A tyrosine set in a loop, with a short, partly nonpolar helix and several acidic side chains nearby, is the most distinctive residue of this site on a nucleotidyltransferase domain-containing protein from a Planctomycetota bacterium. The starting design, a 71-residue minibinder, meets the site mainly through its first and third helices. None of the binders was made or assayed, and all structures and binding effects are predictions.

Target: MNPDPASLEIARSFVRRAASDVRVVEGYLFGSRARGAATEESDFDILLVSPDFEGVKPHKRPVPLFRHWDYSVSGLDLLCFTPEEFSRSRGMLSIVADVLPTAVPLHP

Starting binder and initial lead: MAELITERELRHLVKQFARILERYGGISLSEAEKILRKAIKKKIEEKKGRITFEDALKVFSKALDEFFDNF

Co-folded model of the target and the binder:
Amino acid sequence: MNPDPASLEIARSFVRRAASDVRVVEGYLFGSRARGAATEESDFDILLVSPDFEGVKPHKRPVPLFRHWDYSVSGLDLLCFTPEEFSRSRGMLSIVADVLPTAVPLHP
Amino acid sequence: MAELITERELRHLVKQFARILERYGGISLSEAEKILRKAIKKKIEEKKGRITFEDALKVFSKALDEFFDNF
């Protein structure tokens, strides 16, 4: 199952704009759009990994990046992890471990 | 003139902030949306319906901060 090209381009464009604010070391599209099971009304589920989230409370991390999203397209669910948190979460029961097997990379 | 937020864009932005409140604040999406819609209602009235995307972003960011300051 693969996401459609339009979903990939929308998500990659967002990551490119977000990269102007934080060092994005990894990015992933997950959820129904990553699985090719989405409708036009489906949210985009995006996970970003950046060392610049260190020292920032989890609820504050995504807010400065929301201005880079085109809200006329659809909704966004944005998860933001430090590299250490991402690495640790992959090795345990977590949303990261749950979604990563079907996630699609958003960085070259 | 700055672009006014559309109803569709506002709905999506409310939902996005509501997810933050649910995920980290431990309240339901329904309760989170109620808080956010109450917060934006005052700004909508003040601006007579003519609010920008930046107006909404600032209102919701402040509502988030107030919620987590008391959390």

In step 1, R8K with D65E is predicted to leave binding essentially unchanged. On helix 1, R8 hydrogen-bonds to the backbone of target S72 and V73, whereas lysine reaches only S72. On helix 3, position 65 loses its salt bridge to target K60, which therefore seems dispensable. Neither change is kept.

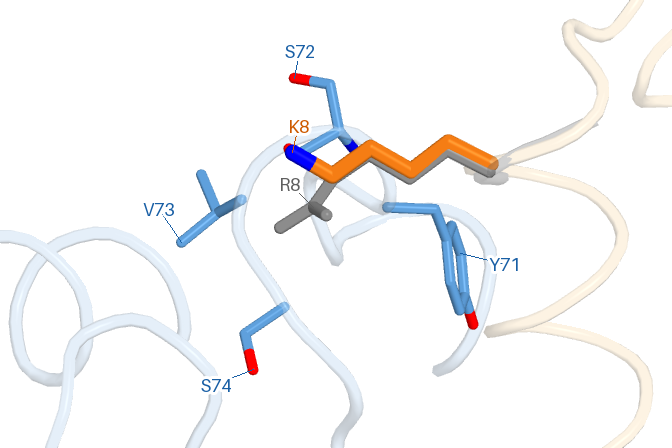
R8K is shown near target Y71, S72, V73 and S74, with the old side chain gray, the new one orange and target residues blue. Each close-up shows one of several predicted models, with close polar atoms joined by dashes; only those that persist from model to model count as bonds in the text.

Step 2, L13Y with Y24Q, is computed to be about equivalent to the current lead. The larger ring at position 13 of helix 1 retains contact with target Y71 and extends to F66. In the following binder loop, glutamine rests against target P58 and H59 as tyrosine did, suggesting that a ring is not essential there. The lead stands.

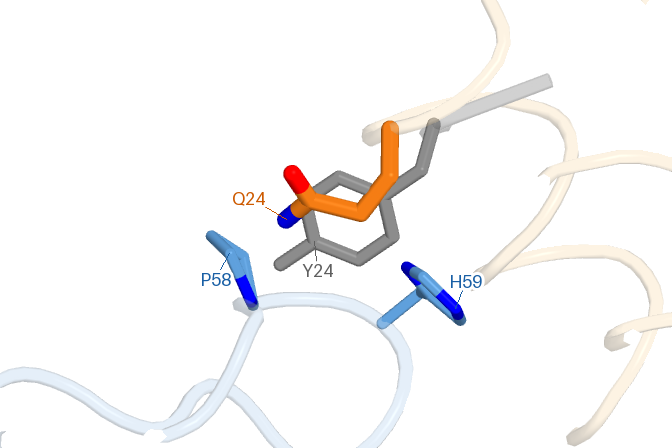
Y24Q is shown beside target P58 and H59.

With E9P and H12R applied in step 3, predicted binding is enhanced. On helix 1, proline preserves packing against target Y71 and S72 while removing a negative charge near target D70. R12 keeps the histidine's contacts with target Y71, S74 and G75, and adds a salt bridge to E41 and hydrogen bonds to the Y71 and S72 backbone. Reduced repulsion and arginine's long, donor-rich side chain may both help, although binder R8 gives up its own bonds to that loop. This variant becomes the current lead.

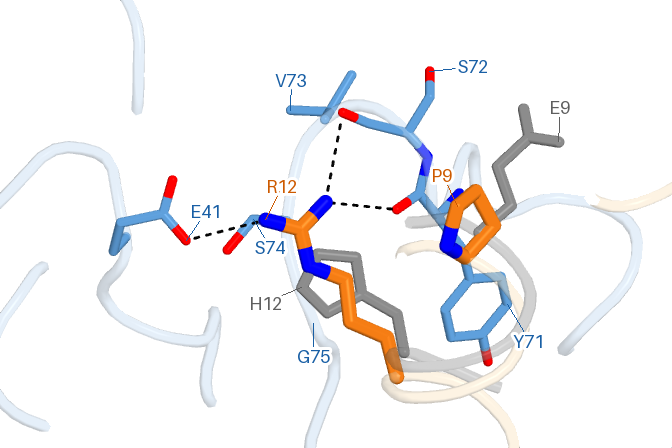
H12R and E9P are shown with target E41 and the loop from Y71 to G75.

Modelled binding for the R12K, L13V and F68Y variant of step 4 is far weaker than for the current lead. Lysine loses the bridge to target E41 and the bond to S72, and binder P9 comes away from the loop. V13 still touches target Y71, and Y68 on helix 3 still touches target H59. A looser hold on the loop is a plausible cause, and the changes are discarded.

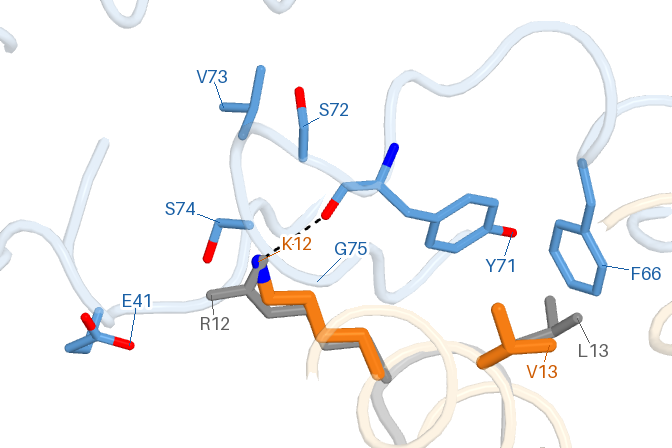
R12K and L13V are shown with target E41, F66 and Y71 through G75.

With R8K and E54D in place at step 5, the binder is expected to roughly match the current lead. The shorter side chains give up salt bridges from R8 to target E41 and from E54, on helix 3, to target R67. These pairs apparently contribute little, perhaps because water competes for them. The lead is retained.

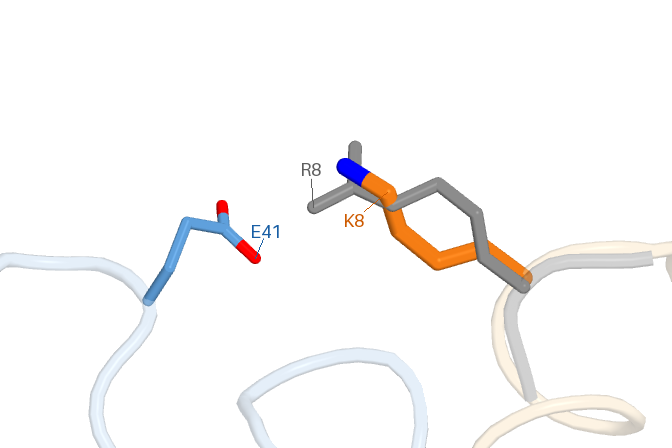
R8K is shown with target E41.

In step 6, the combination of R12E, R23Y and Y24D greatly weakens predicted binding. Glutamate at 12 forfeits the arginine's polar contacts and places a like charge near target D43. Y23, on helix 1, loses the bridge to target D77 and the packing against L79, while D24 only grazes target P58 and H59. Making this face more negative probably suits the acidic patch poorly, and the set is dropped.

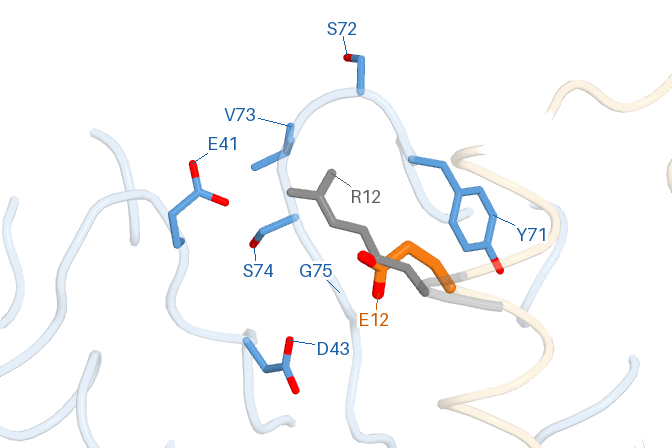
R12E is shown with target E41, D43 and Y71 through G75.

Step 7, F53Y with E54R, comes out about equal to the current lead in predicted binding. On helix 3, Y53 stays against target Y71 but leaves R67, and R54 has no lasting target contact in place of its former bridge to R67. This again suggests that the bridge is optional, though new contacts from binder M1 and Q16 may compensate. Neither change is adopted.

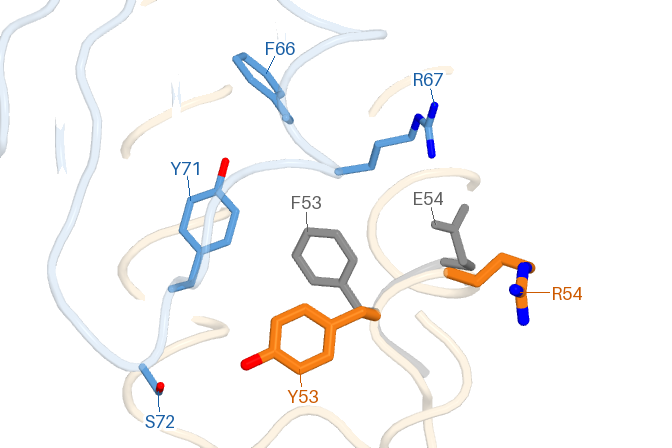
F53Y and E54R are shown with target F66, R67, Y71 and S72.

Computed affinity for the L13F, R19Y and F68Y variant of step 8 is much lower than for the current lead. Position 19, on helix 1, trades its salt bridge to target D43 for a hydrogen bond and packing. F13 gains contact with target F66 as binder L57 loses it, and Y68 remains against target H59. These contacts do not clearly explain so large a loss, and the lead stays.

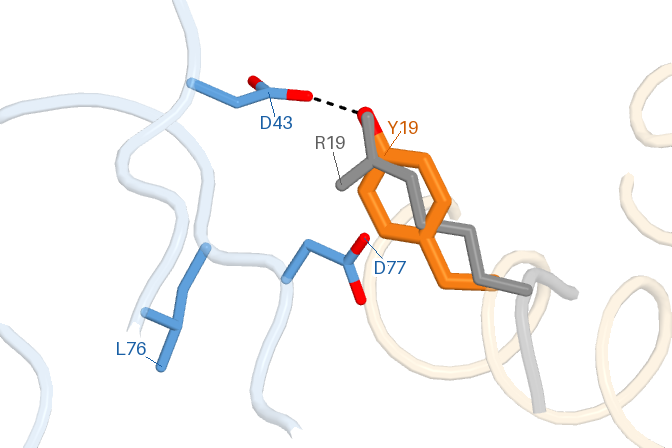
R19Y is shown with target D43, L76 and D77.

With Y24P and S61N applied in step 9, predicted binding is sharply reduced. Proline withdraws from target P58 and H59, and binder I20 loses target P62, possibly because proline constrains the binder loop. N61, on helix 3, gains a hydrogen bond to target K60 and closer contact with V63, apparently without offsetting this. Both changes are set aside.

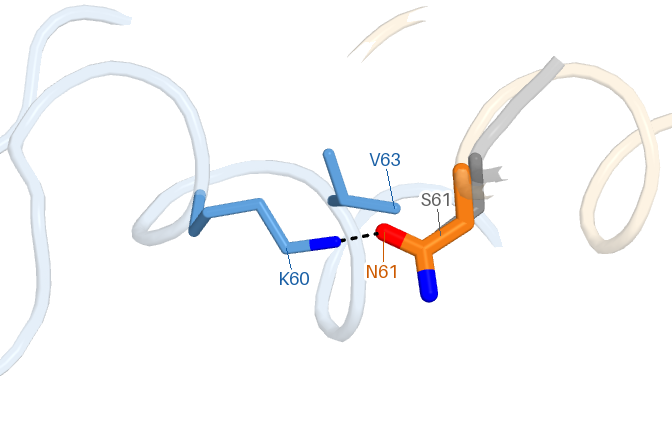
S61N is shown with target K60 and V63.

With Q16A, L57F and L64F in place at step 10, the binder is predicted to outbind the current lead. On helix 3, position 57 shifts from target F66 to V63 and R67, and F64 settles against target H59 and V63, which leucine scarcely reached. On helix 1, A16 keeps contact with target F66 but gives up backbone bonds to L76 and D77, and binder K15 loses its bridge to target D43. Broader nonpolar coverage of the target helix may outweigh these polar losses. All three changes carry forward.

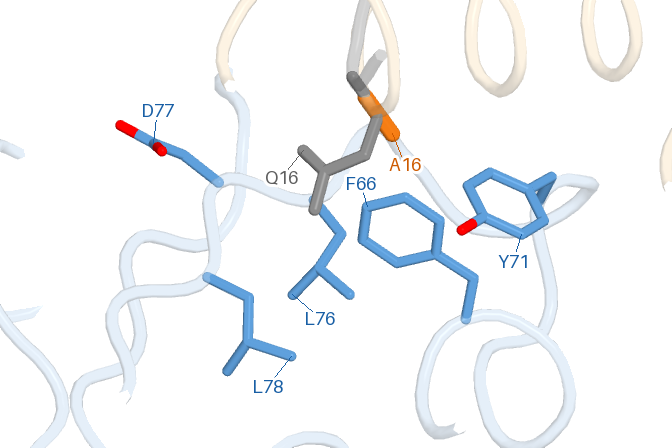
Q16A is shown with target F66, Y71, L76, D77 and L78.

In step 11, R12K with F57L is expected to weaken binding severely. Lysine forms a salt bridge to target E41 but lacks the arginine's bonds to the Y71 and S72 backbone, hinting that charge alone is insufficient. Leucine at 57 leaves target V63 and only brushes F66 and R67. Either loss could be responsible, and the lead is unchanged.

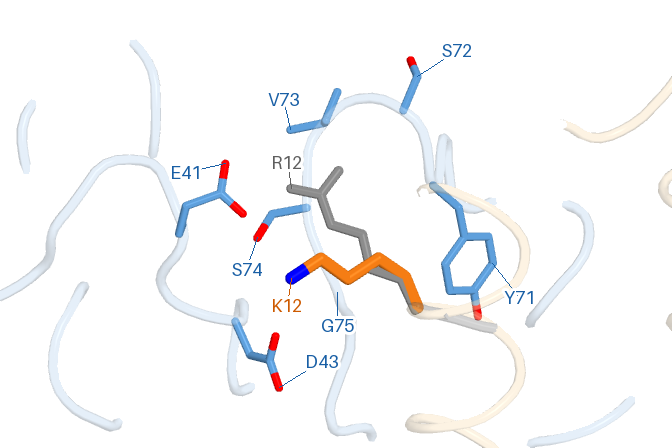
R12K is shown with target E41, D43 and Y71 through G75.

Step 12, L13E with K15Q, gives far weaker modelled binding than the current lead. E13 still touches target Y71, but a carboxylate is probably costly to shield from water there, and binder P9 loses its loop contacts. On helix 1, Q15 gives up an already marginal contact with target D43. The pair is rejected.

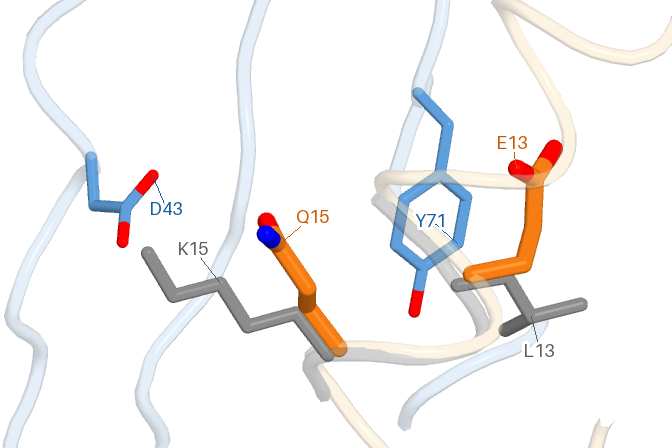
L13E and K15Q are shown with target D43 and Y71.

With P9E and R12F applied in step 13, computed binding is greatly reduced. F12 finds nonpolar contacts with target F66, W69, Y71 and L76, but its ring cannot donate the arginine's hydrogen bonds. E9 loses target S72, while binder L13 and F53 lose target Y71 and R67, respectively. The new packing seems a poor substitute, and the lead holds.

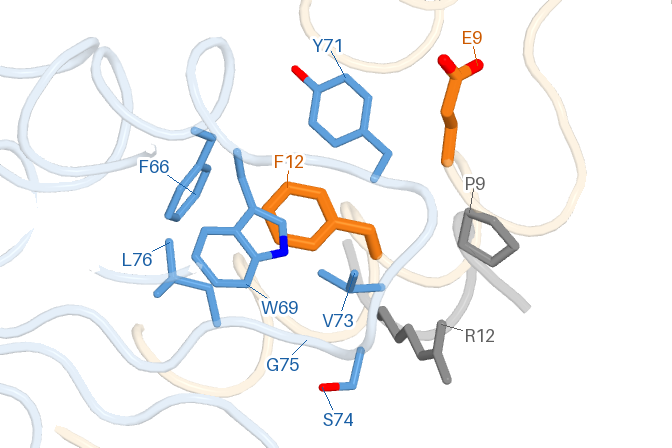
R12F and P9E are shown with target F66, W69, Y71 and V73 through L76.

Predicted binding strength for the R19L and I20V variant of step 14 is higher than for the current lead. L19 surrenders salt bridges to target D43 and D77 but still lies against D77, and binder K15 regains its bridge to target D43. The smaller V20 keeps contact with target H59 and P62. The contacts offer no clear reason for the gain, though less crowding of positive charge on helix 1 may help. Both changes enter the lead.

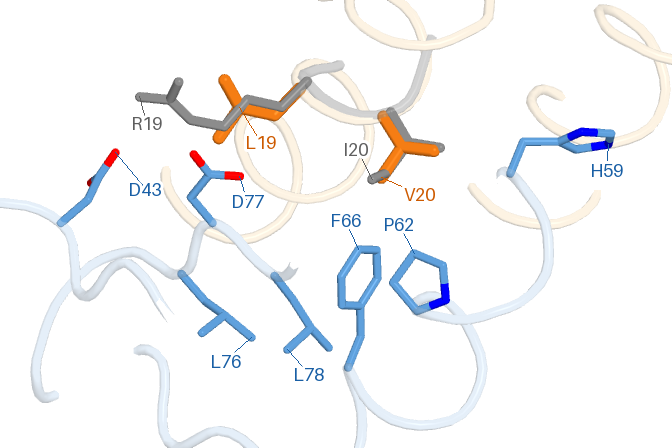
I20V and R19L are shown with target D43, H59, P62, F66 and L76 through L78.

With K41E, I51V and K58E in place at step 15, the binder appears level with the current lead in predicted binding. These binder positions lie on helix 2, a loop and helix 3, respectively, and none engages the target consistently before or after, which likely explains the result. None is kept.

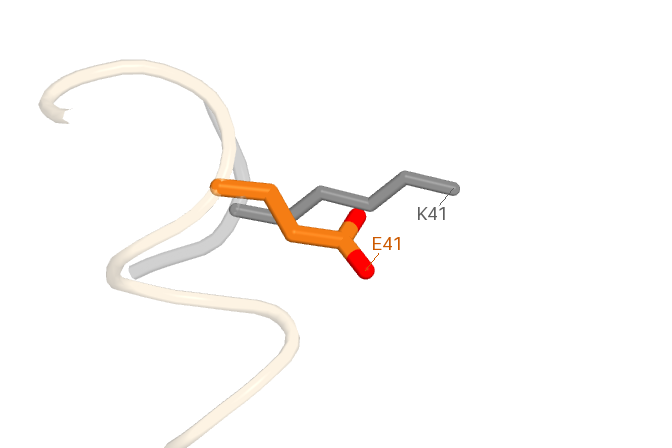
The binder change K41E is shown, with no target residue near enough to draw.

In step 16, the combination of L13I, Y24N and F64W greatly weakens modelled binding. I13 retains target Y71, N24 retains target P58 and H59, and W64 adds a bond to the target H59 backbone while keeping its packing. Only the contact of binder P9 with target S72 disappears, leaving the loss largely unexplained. The changes are discarded.

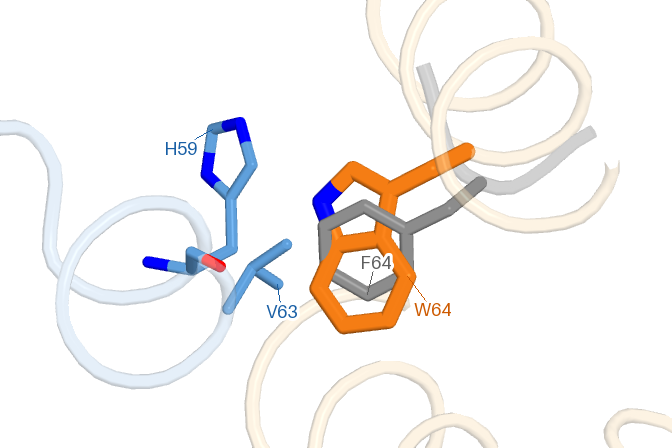
F64W is shown with target H59 and V63.

The best design is the step 14 variant, which carries E9P, H12R, Q16A, R19L, I20V, L57F and L64F. It is predicted to bind far better than the start, with a confidently modelled interface.

Final binder: MAELITERPLRRLVKAFALVLERYGGISLSEAEKILRKAIKKKIEEKKGRITFEDAFKVFSKAFDEFFDNF

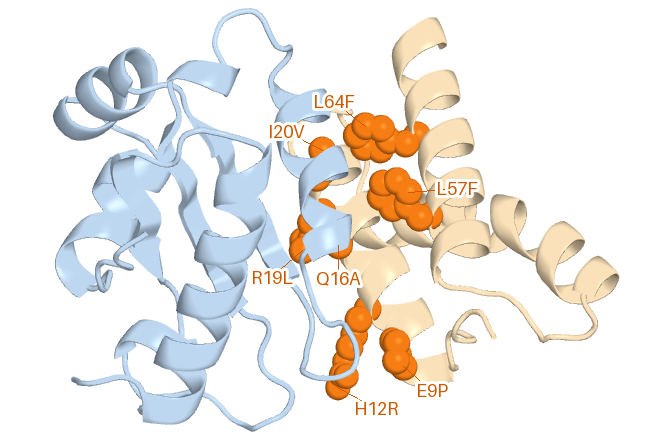
The final complex is shown with the target pale blue, the binder pale orange and side chains that differ from the start as orange spheres.

At the target's Y71 loop, the predictions favor an arginine at binder position 12 that bonds to the backbone, flanked by P9 and L13. Over target H59, P62, V63 and F66, they favor a nonpolar binder face, with small A16 and V20 beside aromatic F17, F57, F64 and F68. Target D43 and D77 pair with binder K15 and R23, with leucine between them at 19. Tyrosine or glutamine at binder position 24 covers target P58 and H59, while the salt bridges from binder positions 8, 54 and 65 appear optional.

Because every step combines changes, these preferences are inferences. The predictions disfavor combinations that replace binder R12, place acids at 13 or 24, put tyrosine at 19 or 23, or put proline or asparagine at 24. An added hydrogen bond or a larger ring does not reliably improve predicted binding.